Interviewer: A phenylalanine stands out at this site, with binder side chains gathered around its ring. It belongs to our target, a DUF306 domain-containing protein from Pseudoalteromonas.

The target sequence is: MKYLTLALLAIAFTSAHAVATPSNKSRFIPLLKTKLGAYEVVSANSALCVNSQLSFVNPDNEDAGFTLGEQIIFDSLHNGTQTVKKPDFCFVTSSLKYKSDGIENGLRMSRCENPANEKTISQSIYFLANDTLKYTLSQPSVACTFKKVPDSQ

The starting minibinder, 69 residues long, is: SDEAERRFFRGARWILFFFFLQLLSGAKPSDRQIATLRRIAEELSRHGSAEARSLLRIARFQLREAEAQ

A model of the two together, with the target as the first chain:
């Protein structure tokens, strides 16, 4: 009886520790929540790099993705690889990699109405030290560095 | 309904994301694609939420860029 009670506590304790290992997505979403707000450009190689708000598209459905300003879009926070057929455009394949300090989105556009749109590109957001955010795009080559503006009180 | 609204916003995000990628490539959008973007912008303009206003700004920017090409 006493050893069975100790074993049940140990199993529950061990099970809680084992089950509590979060997925990379589950670690990324809380990280993103701490980084929301206004960002000012501190380094740019492109006109795409403008002062921007980092925000969820829909705070009540985090899988709907997020935006940085009015142009940079991460349109979904899915797991792994997703392909979406968009009428009149392309098949878009999106592969998300959730990192401890950011997110990478590999994109392949295929079977496009305009063949010039068929390509493979990537975009990423990384959260760096000192309230810094780095956005990159592979094609065209874009690198934006931002500094978070402190929230007003 | 809430499901129809979620489906609309998901569709709008996909179209805006593709237009973002297409404009970066320099490819000229088709008349059908521009008409689709215009319809999405009109629907967003009738929706009063902060999300709809944010997406509408993106859609209007993309329409200006598409028409300038």
């Amino acid at each position: 009886m006493k050893y069975l009670t100790l074993a049940l506590l140990a199993i529950a304790f061990t099970s809680a520790h084992a089950v509590a290992t979060p997925s990379n997505k589950s670690r990324f979403i809380p990280l993103l929540k701490t980084k929301l707000g206004a960002y000012e450009v501190v380094s740019a190689n492109s006109a795409l790099c403008v002062n921007s708000q980092l925000s969820f598209v829909n705070p009540d459905n985090e899988d709907a993705g997020f935006t940085l300003g009015e142009q940079i879009i991460f349109d979904s926070l899915h797991n792994g690889t997703q392909t979406v057929k968009k009428p009149d455009f392309c098949f878009v394949t999106s592969s998300l990699k959730y990192k401890s300090d950011g997110i990478e989105n590999g994109l392949r556009m295929s079977r496009c109405e305009n063949p010039a749109n068929e390509k493979t590109i990537s975009q990423s957001i990384y959260f760096l030290a000192n309230d810094t955010l780095k956005y990159t795009l592979s094609q065209p080559s874009v690198a934006c560095t931002f500094k978070k503006v402190p929230d007003s009180q | 309904s809430d499901e129809a609204e979620r489906r609309f916003f998901r569709g709008a995000r996909w179209i805006l994301f593709f237009f973002f990628l297409q404009l970066l490539s320099g490819a000229k959008p088709s008349d059908r694609q521009i008409a689709t973007l215009r319809r999405i912008a009109e629907e967003l303009s009738r929706h009063g939420s902060a999300e709809a206003r944010s997406l509408l700004r993106i859609a209007r920017f993309q329409l200006r860029e598409a028409e300038a090409q």

How do they meet?

Designer: The structures and binding changes alike come from computer prediction, not measurement. That ring is the target's Phe89, touched by the binder's Ile15, Phe18 and Phe19 in helix 1 and Gln33 in helix 2. Helix 1 also covers hydrophobic target residues such as Ile73, Leu107 and Met109, while helix 3 lies by the target's Val57, Glu70 and Gln71.

Interviewer: Take the best design so far as the parent sequence each time. Does L24I hurt or help binding?

Designer: It is predicted to help. In helix 1, the binder's Leu24 rests against the target's Leu137 and Pro140. Isoleucine keeps Leu137 and trades Pro140 for the target's Leu48. Branching nearer the backbone may suit this hydrophobic patch. L24I is carried forward.

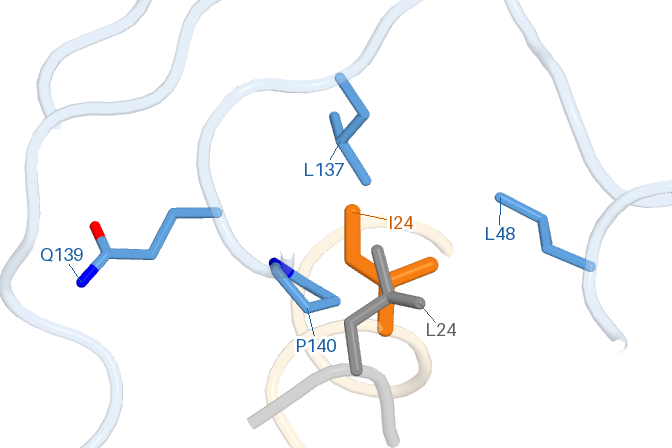
L24I is shown with the old side chain in gray, the new one in orange, and target residues Leu48, Leu137 and Pro140 in blue. These views use one predicted model apiece and draw its polar contacts as dashes; a bond that most other predictions lack is treated as absent in the text.

Interviewer: How should R13H+I15L rank against the parent sequence?

Designer: Below it, by prediction. In helix 1, the binder's His13 keeps arginine's contact with the target's Ala64, adds Val57, and hydrogen-bonds to the target backbone at Ala64 and Asp75. The binder's Leu15 stays on the target's Phe89. A salt bridge from the binder's Arg64 to the target's Glu70 disappears, but the contacts give no clear reason for the decline.

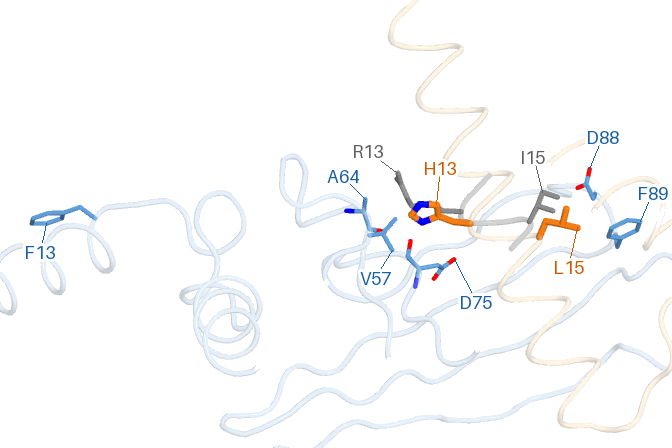
R13H+I15L is shown with target residues Val57, Ala64, Asp75 and Phe89.

Interviewer: With R13N+L16I, does the binder become less sticky?

Designer: Yes, far less sticky in the prediction. The binder's Asn13 hydrogen-bonds to the backbone of the target's Ala64, where arginine packs against that residue. One helical turn along, Ile16 settles on the target's Ile73, which leucine only grazes. The binder's Arg64 again loses its salt bridge. Arginine's reach or charge at position 13 may be missed, though neither substitution is isolated.

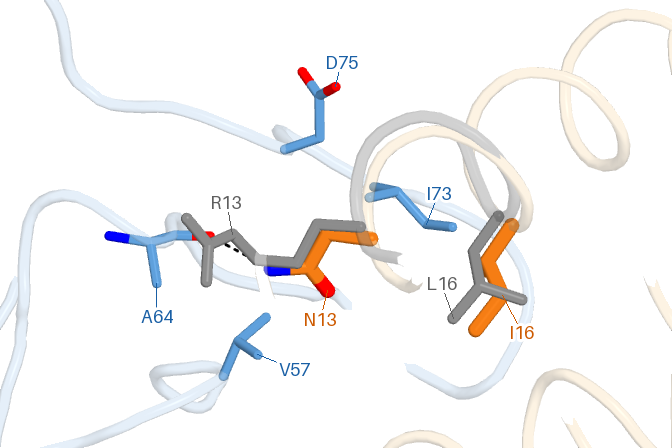
R13N+L16I is shown with target residues Ala64, Ile73 and Asp75.

Interviewer: How would F20T change the interaction?

Designer: It is expected to weaken it. The binder's Phe20, in helix 1, spreads across the target's Gln71, Ile72 and Ile73, whereas threonine reaches only Gln71. A small polar side chain probably cannot replace the ring's cover of those isoleucines, despite new packing elsewhere on the helix.

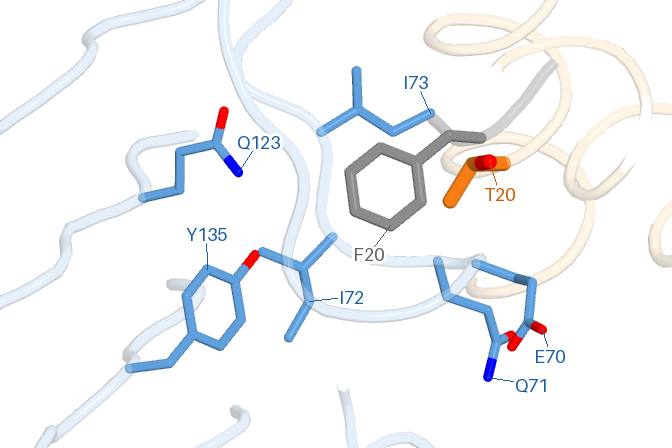
F20T is shown with target residues Gln71, Ile72 and Ile73.

Interviewer: Does S54Q weaken or strengthen the binder's grip?

Designer: It strengthens the modelled grip. The binder's Ser54, in helix 3, hardly reaches the target's Val57. Glutamine lies against it and hydrogen-bonds to the target's Thr67, so its length seems to bridge a gap. The binder's Arg64 loses its salt bridge here too, suggesting that this pairing is dispensable. S54Q joins the parent sequence.

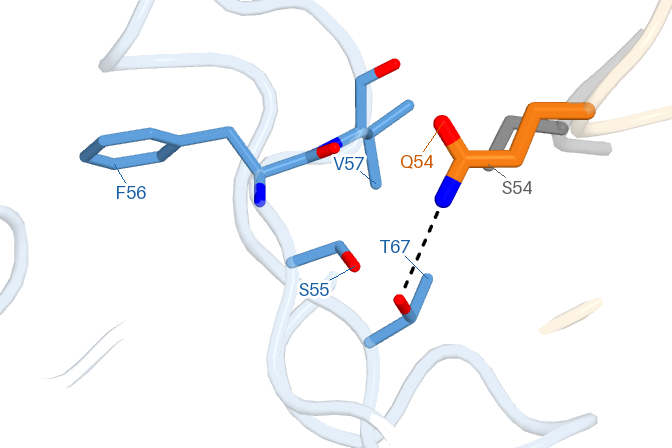
S54Q is shown with target residues Ser55, Val57 and Thr67.

Interviewer: Is R13H+F18V expected to enhance or reduce affinity?

Designer: It is expected to reduce it sharply. In the parent sequence, Arg13 touches the target's Val57, Ala64 and Ile72, and Phe18 sits among the target's Phe89, Cys90 and Met109. The new design cannot be placed reliably, so its contacts are unknown. Shrinking both helix 1 side chains may remove too much packing.

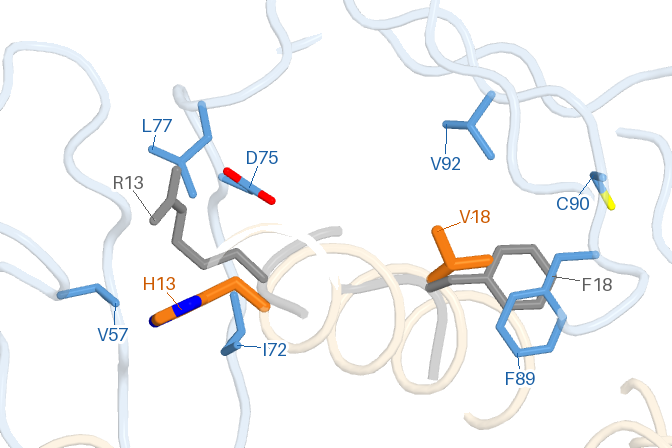
R13H+F18V is shown with target residues Val57, Ile72, Phe89 and Cys90.

Interviewer: Does W14E+I15V hurt or help?

Designer: It helps predicted binding. The binder's Trp14, in helix 1, lies over the target's Val84, Lys86, Phe89 and Val92. Glutamate keeps Val84 and Lys86 and forms a salt bridge with the lysine, while the binder's Val15 holds isoleucine's place on the target's Phe89. Matching a charge may be worth more here than bulk, although the substitutions share the credit. Both are kept.

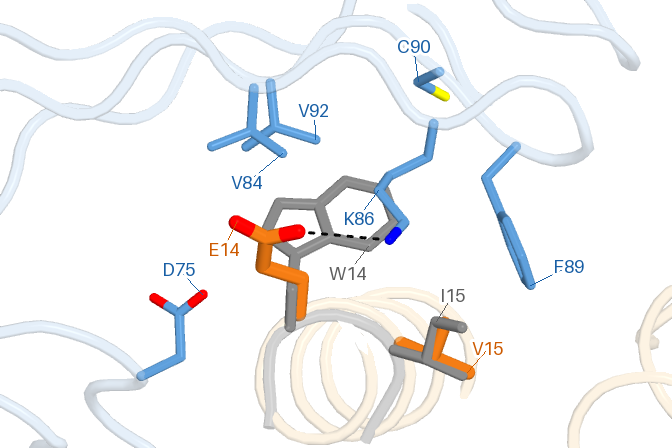
W14E+I15V is shown with target residues Val84, Lys86, Phe89 and Val92.

Interviewer: Where does Q33I+L55M rank?

Designer: It is predicted to fall below the parent sequence. The binder's Gln33 hydrogen-bonds to the backbone of the target's Asp88 and touches Phe89. Isoleucine keeps the ring contact, but its side chain cannot make that bond. In helix 3, Met55 meets the target's Val57 as leucine does, while the binder's Glu51 loses its hydrogen bond to the target's Asn58. Either lost bond could contribute.

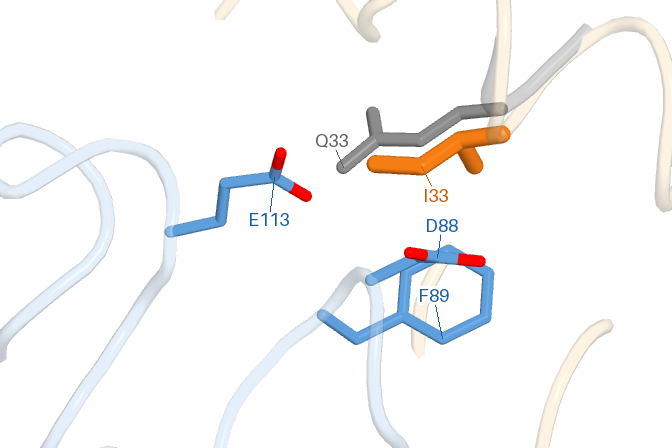
Q33I is shown with target residues Asp88, Phe89 and Glu113.

Interviewer: Does G11A+S25N make the binder less sticky?

Designer: Yes, its computed binding is weaker. In helix 1, Ser25 hydrogen-bonds to the target's Lys119, whereas asparagine merely leans on it. The binder's Gly11 skims the target's Lys86, and alanine finds no lasting contact. The binder's Gln54 also loses its bond to the target's Thr67, so lost polar pairings are a plausible cause.

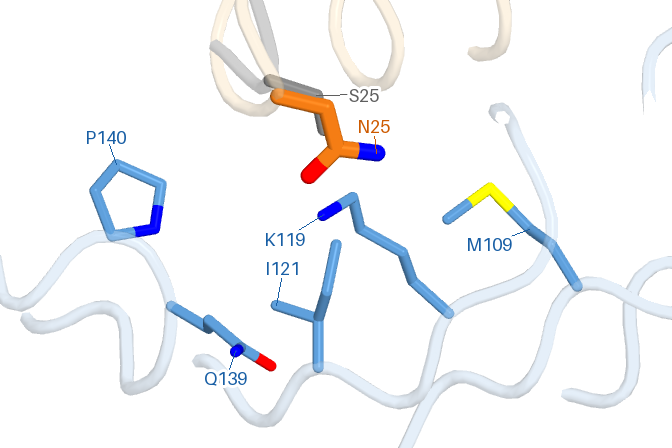
S25N is shown with target residues Met109, Lys119 and Ile121.

Interviewer: What would F18M+I24P do to the interaction?

Designer: It would strengthen it, according to the prediction. The binder's Met18 keeps the target's Phe89 and exchanges Cys90 and Met109 for Val84, Lys86 and Val92, perhaps because a flexible chain follows that surface better than a ring. Proline shifts binder position 24 from the target's Leu137 to Leu48 and Pro140. The binder's Arg13 also gains a salt bridge to the target's Asp75. Neither substitution can claim the gain alone, and both go forward.

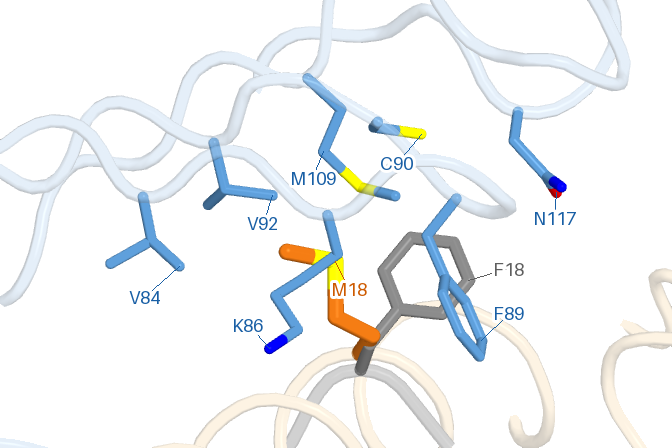
F18M is shown with target residues Val84, Lys86, Phe89 and Val92.

Interviewer: Does E14L+L16F loosen or tighten the grip?

Designer: The predicted grip is far looser, and no dependable bound arrangement emerges. Leucine cannot reproduce the salt bridge from the binder's Glu14 to the target's Lys86. Phenylalanine adds bulk where the binder's Leu16 just brushes the target's Ile73. Lost charge, crowding or both could be responsible.

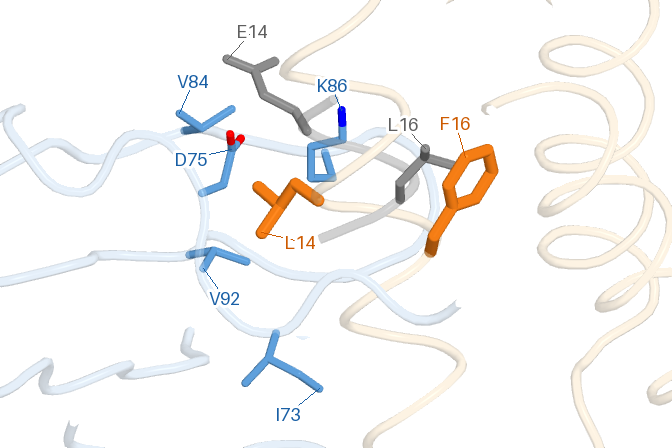
E14L+L16F is shown with target residues Ile73, Val84 and Lys86.

Interviewer: Should L21V+L55A raise or lower affinity?

Designer: It is expected to lower it greatly. The binder's Leu21, in helix 1, nestles against the target's Val92 and Met109, and its Leu55, in helix 3, covers the target's Val57. With both shortened, the binder's position becomes uncertain. I infer that leucine's hydrophobic reach matters at one or both sites.

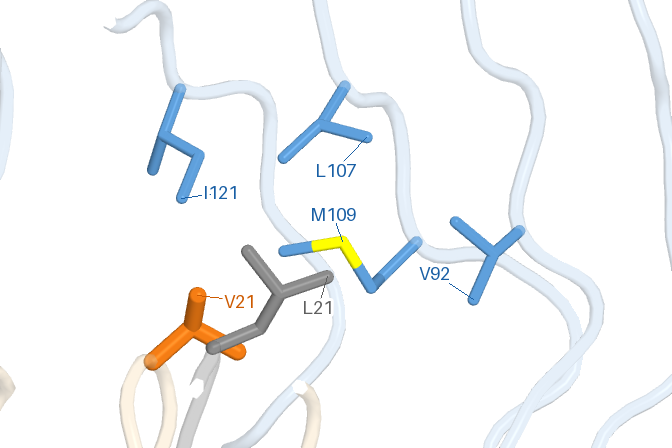
L21V is shown with target residues Val92, Leu107, Met109 and Ile121.

Interviewer: Does E14Y help or hurt binding?

Designer: It is predicted to hurt badly. Tyrosine keeps contact with the target's Val84 and Lys86, adds Val92 and hydrogen-bonds to the backbone of Cys90, but gives up the salt bridge to Lys86. The binder's Met18 also loses the target's Val84 and Lys86, and its Arg13 loses the bridge to the target's Asp75. This lone substitution suggests that glutamate's charge and smaller size suit the spot better than an aromatic ring.

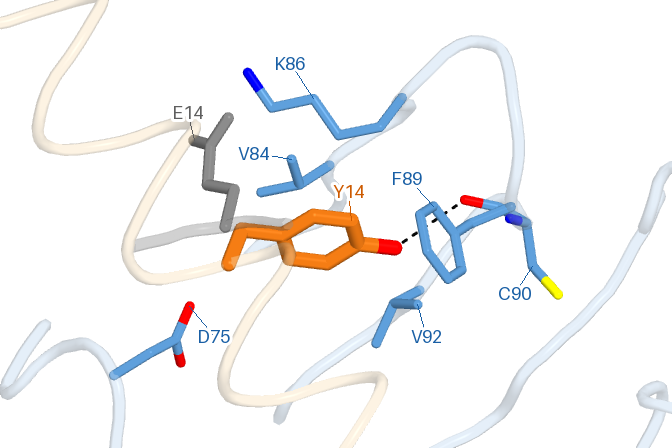
E14Y is shown with target residues Val84, Lys86, Cys90 and Val92.

Interviewer: How does L16R+M18Y rank against the parent sequence?

Designer: Far below it in predicted binding, with no trustworthy placement. Arginine brings charge where the binder's Leu16 grazes the target's hydrophobic Ile73. Tyrosine puts a rigid ring where the binder's Met18 fits among the target's Val84, Lys86, Phe89 and Val92. Phenylalanine is accommodated there in earlier designs, so a ring alone is not a sufficient explanation.

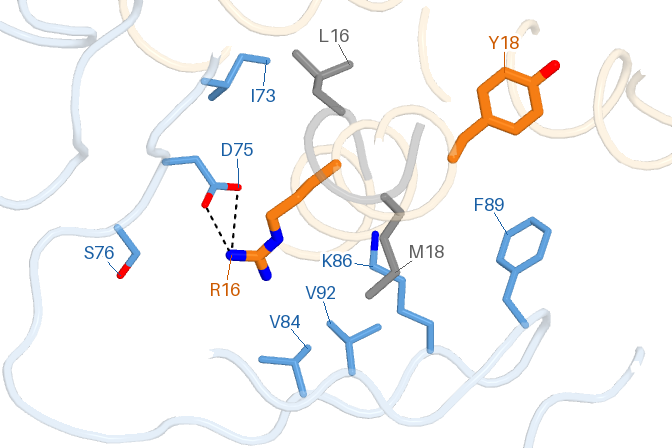
L16R+M18Y is shown with target residues Ile73, Val84, Lys86, Phe89 and Val92.

Interviewer: Is the binder less sticky with Q62M?

Designer: Yes, less sticky as modelled. The binder's Gln62, in helix 3, scarcely meets the target's Ile73, and methionine only skims that residue and Glu70. The binder's Arg13 loses its bridge to the target's Asp75, but the local contacts do not explain the result.

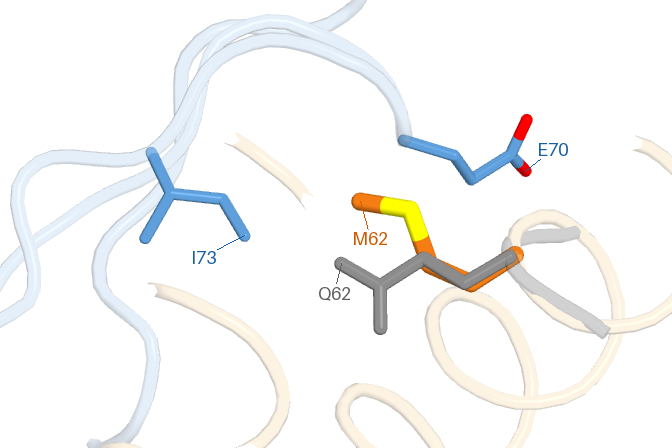
Q62M is shown with target residues Glu70 and Ile73.

Interviewer: How would F19T alter the interaction?

Designer: It is predicted to weaken it. The binder's Phe19 rests on the target's Phe89, while threonine makes no steady contact. The binder's Glu14 and Met18 also slip off the target's Val84, so the packing between the rings may help seat helix 1.

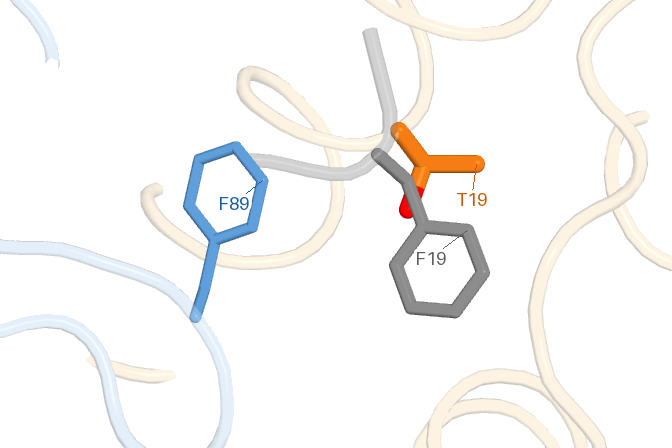
F19T is shown with target residue Phe89.

Interviewer: Does R32K strengthen or weaken the grip?

Designer: It weakens the computed grip. In helix 2, either side chain touches the target's Asp88 and forms a salt bridge with it, so the local contacts offer no explanation. Elsewhere, the binder's Arg13, Phe20 and Leu21 lose interactions with the target's Asp75, Gln123 and Val92, respectively. Arginine's longer, broader end may hold the binder at a more favorable angle.

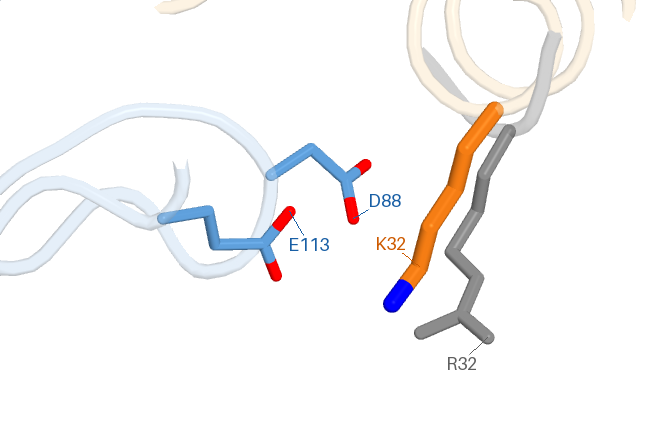
R32K is shown with target residues Asp88 and Glu113.

Interviewer: Which design comes out best overall?

Designer: The one carrying W14E+I15V+F18M+L24P+S54Q, with position 24 reached by way of isoleucine. It is predicted to bind far better than the start, and its modelled interface is confident.

Its sequence is: SDEAERRFFRGAREVLFMFFLQLPSGAKPSDRQIATLRRIAEELSRHGSAEARQLLRIARFQLREAEAQ

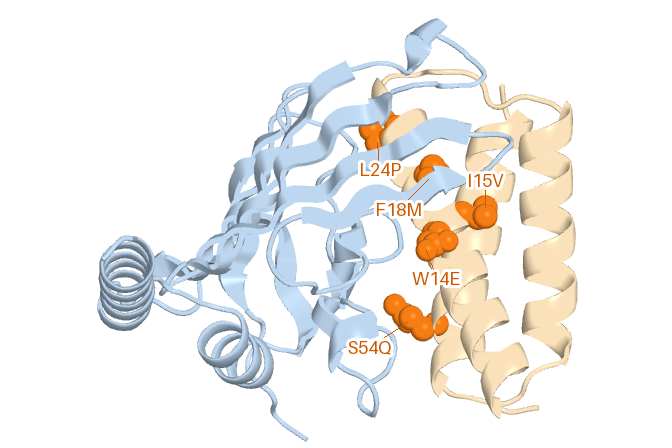
The final complex is shown with the target in pale blue, the binder in pale orange, and side chains that differ from the start as orange spheres.

Interviewer: What does this target want from a binder?

Designer: The predictions favor a hydrophobic face on helix 1. That means phenylalanine at binder position 19 against the target's Phe89, and another at 20 across the target's Gln71 to Ile73. The binder's Val15, flexible Met18, Leu21 and compact Pro24 complete that face, with Leu55 supporting from helix 3, though their evidence comes from paired substitutions.

Around that face, they favor polar side chains with the reach to meet a partner: Glu14 for the target's Lys86, Gln54 for its Thr67, and Arg32 for its Asp88. Less directly, they support Arg13 for the target's Asp75, Ser25 for its Lys119, and Gln33 for the backbone of its Asp88.

They disfavor threonine at binder positions 19 or 20, tyrosine at 14, lysine at 32, methionine at 62, and shortening 21 and 55 together. They also caution against giving up a matched charge or hydrogen bond for a more hydrophobic side chain.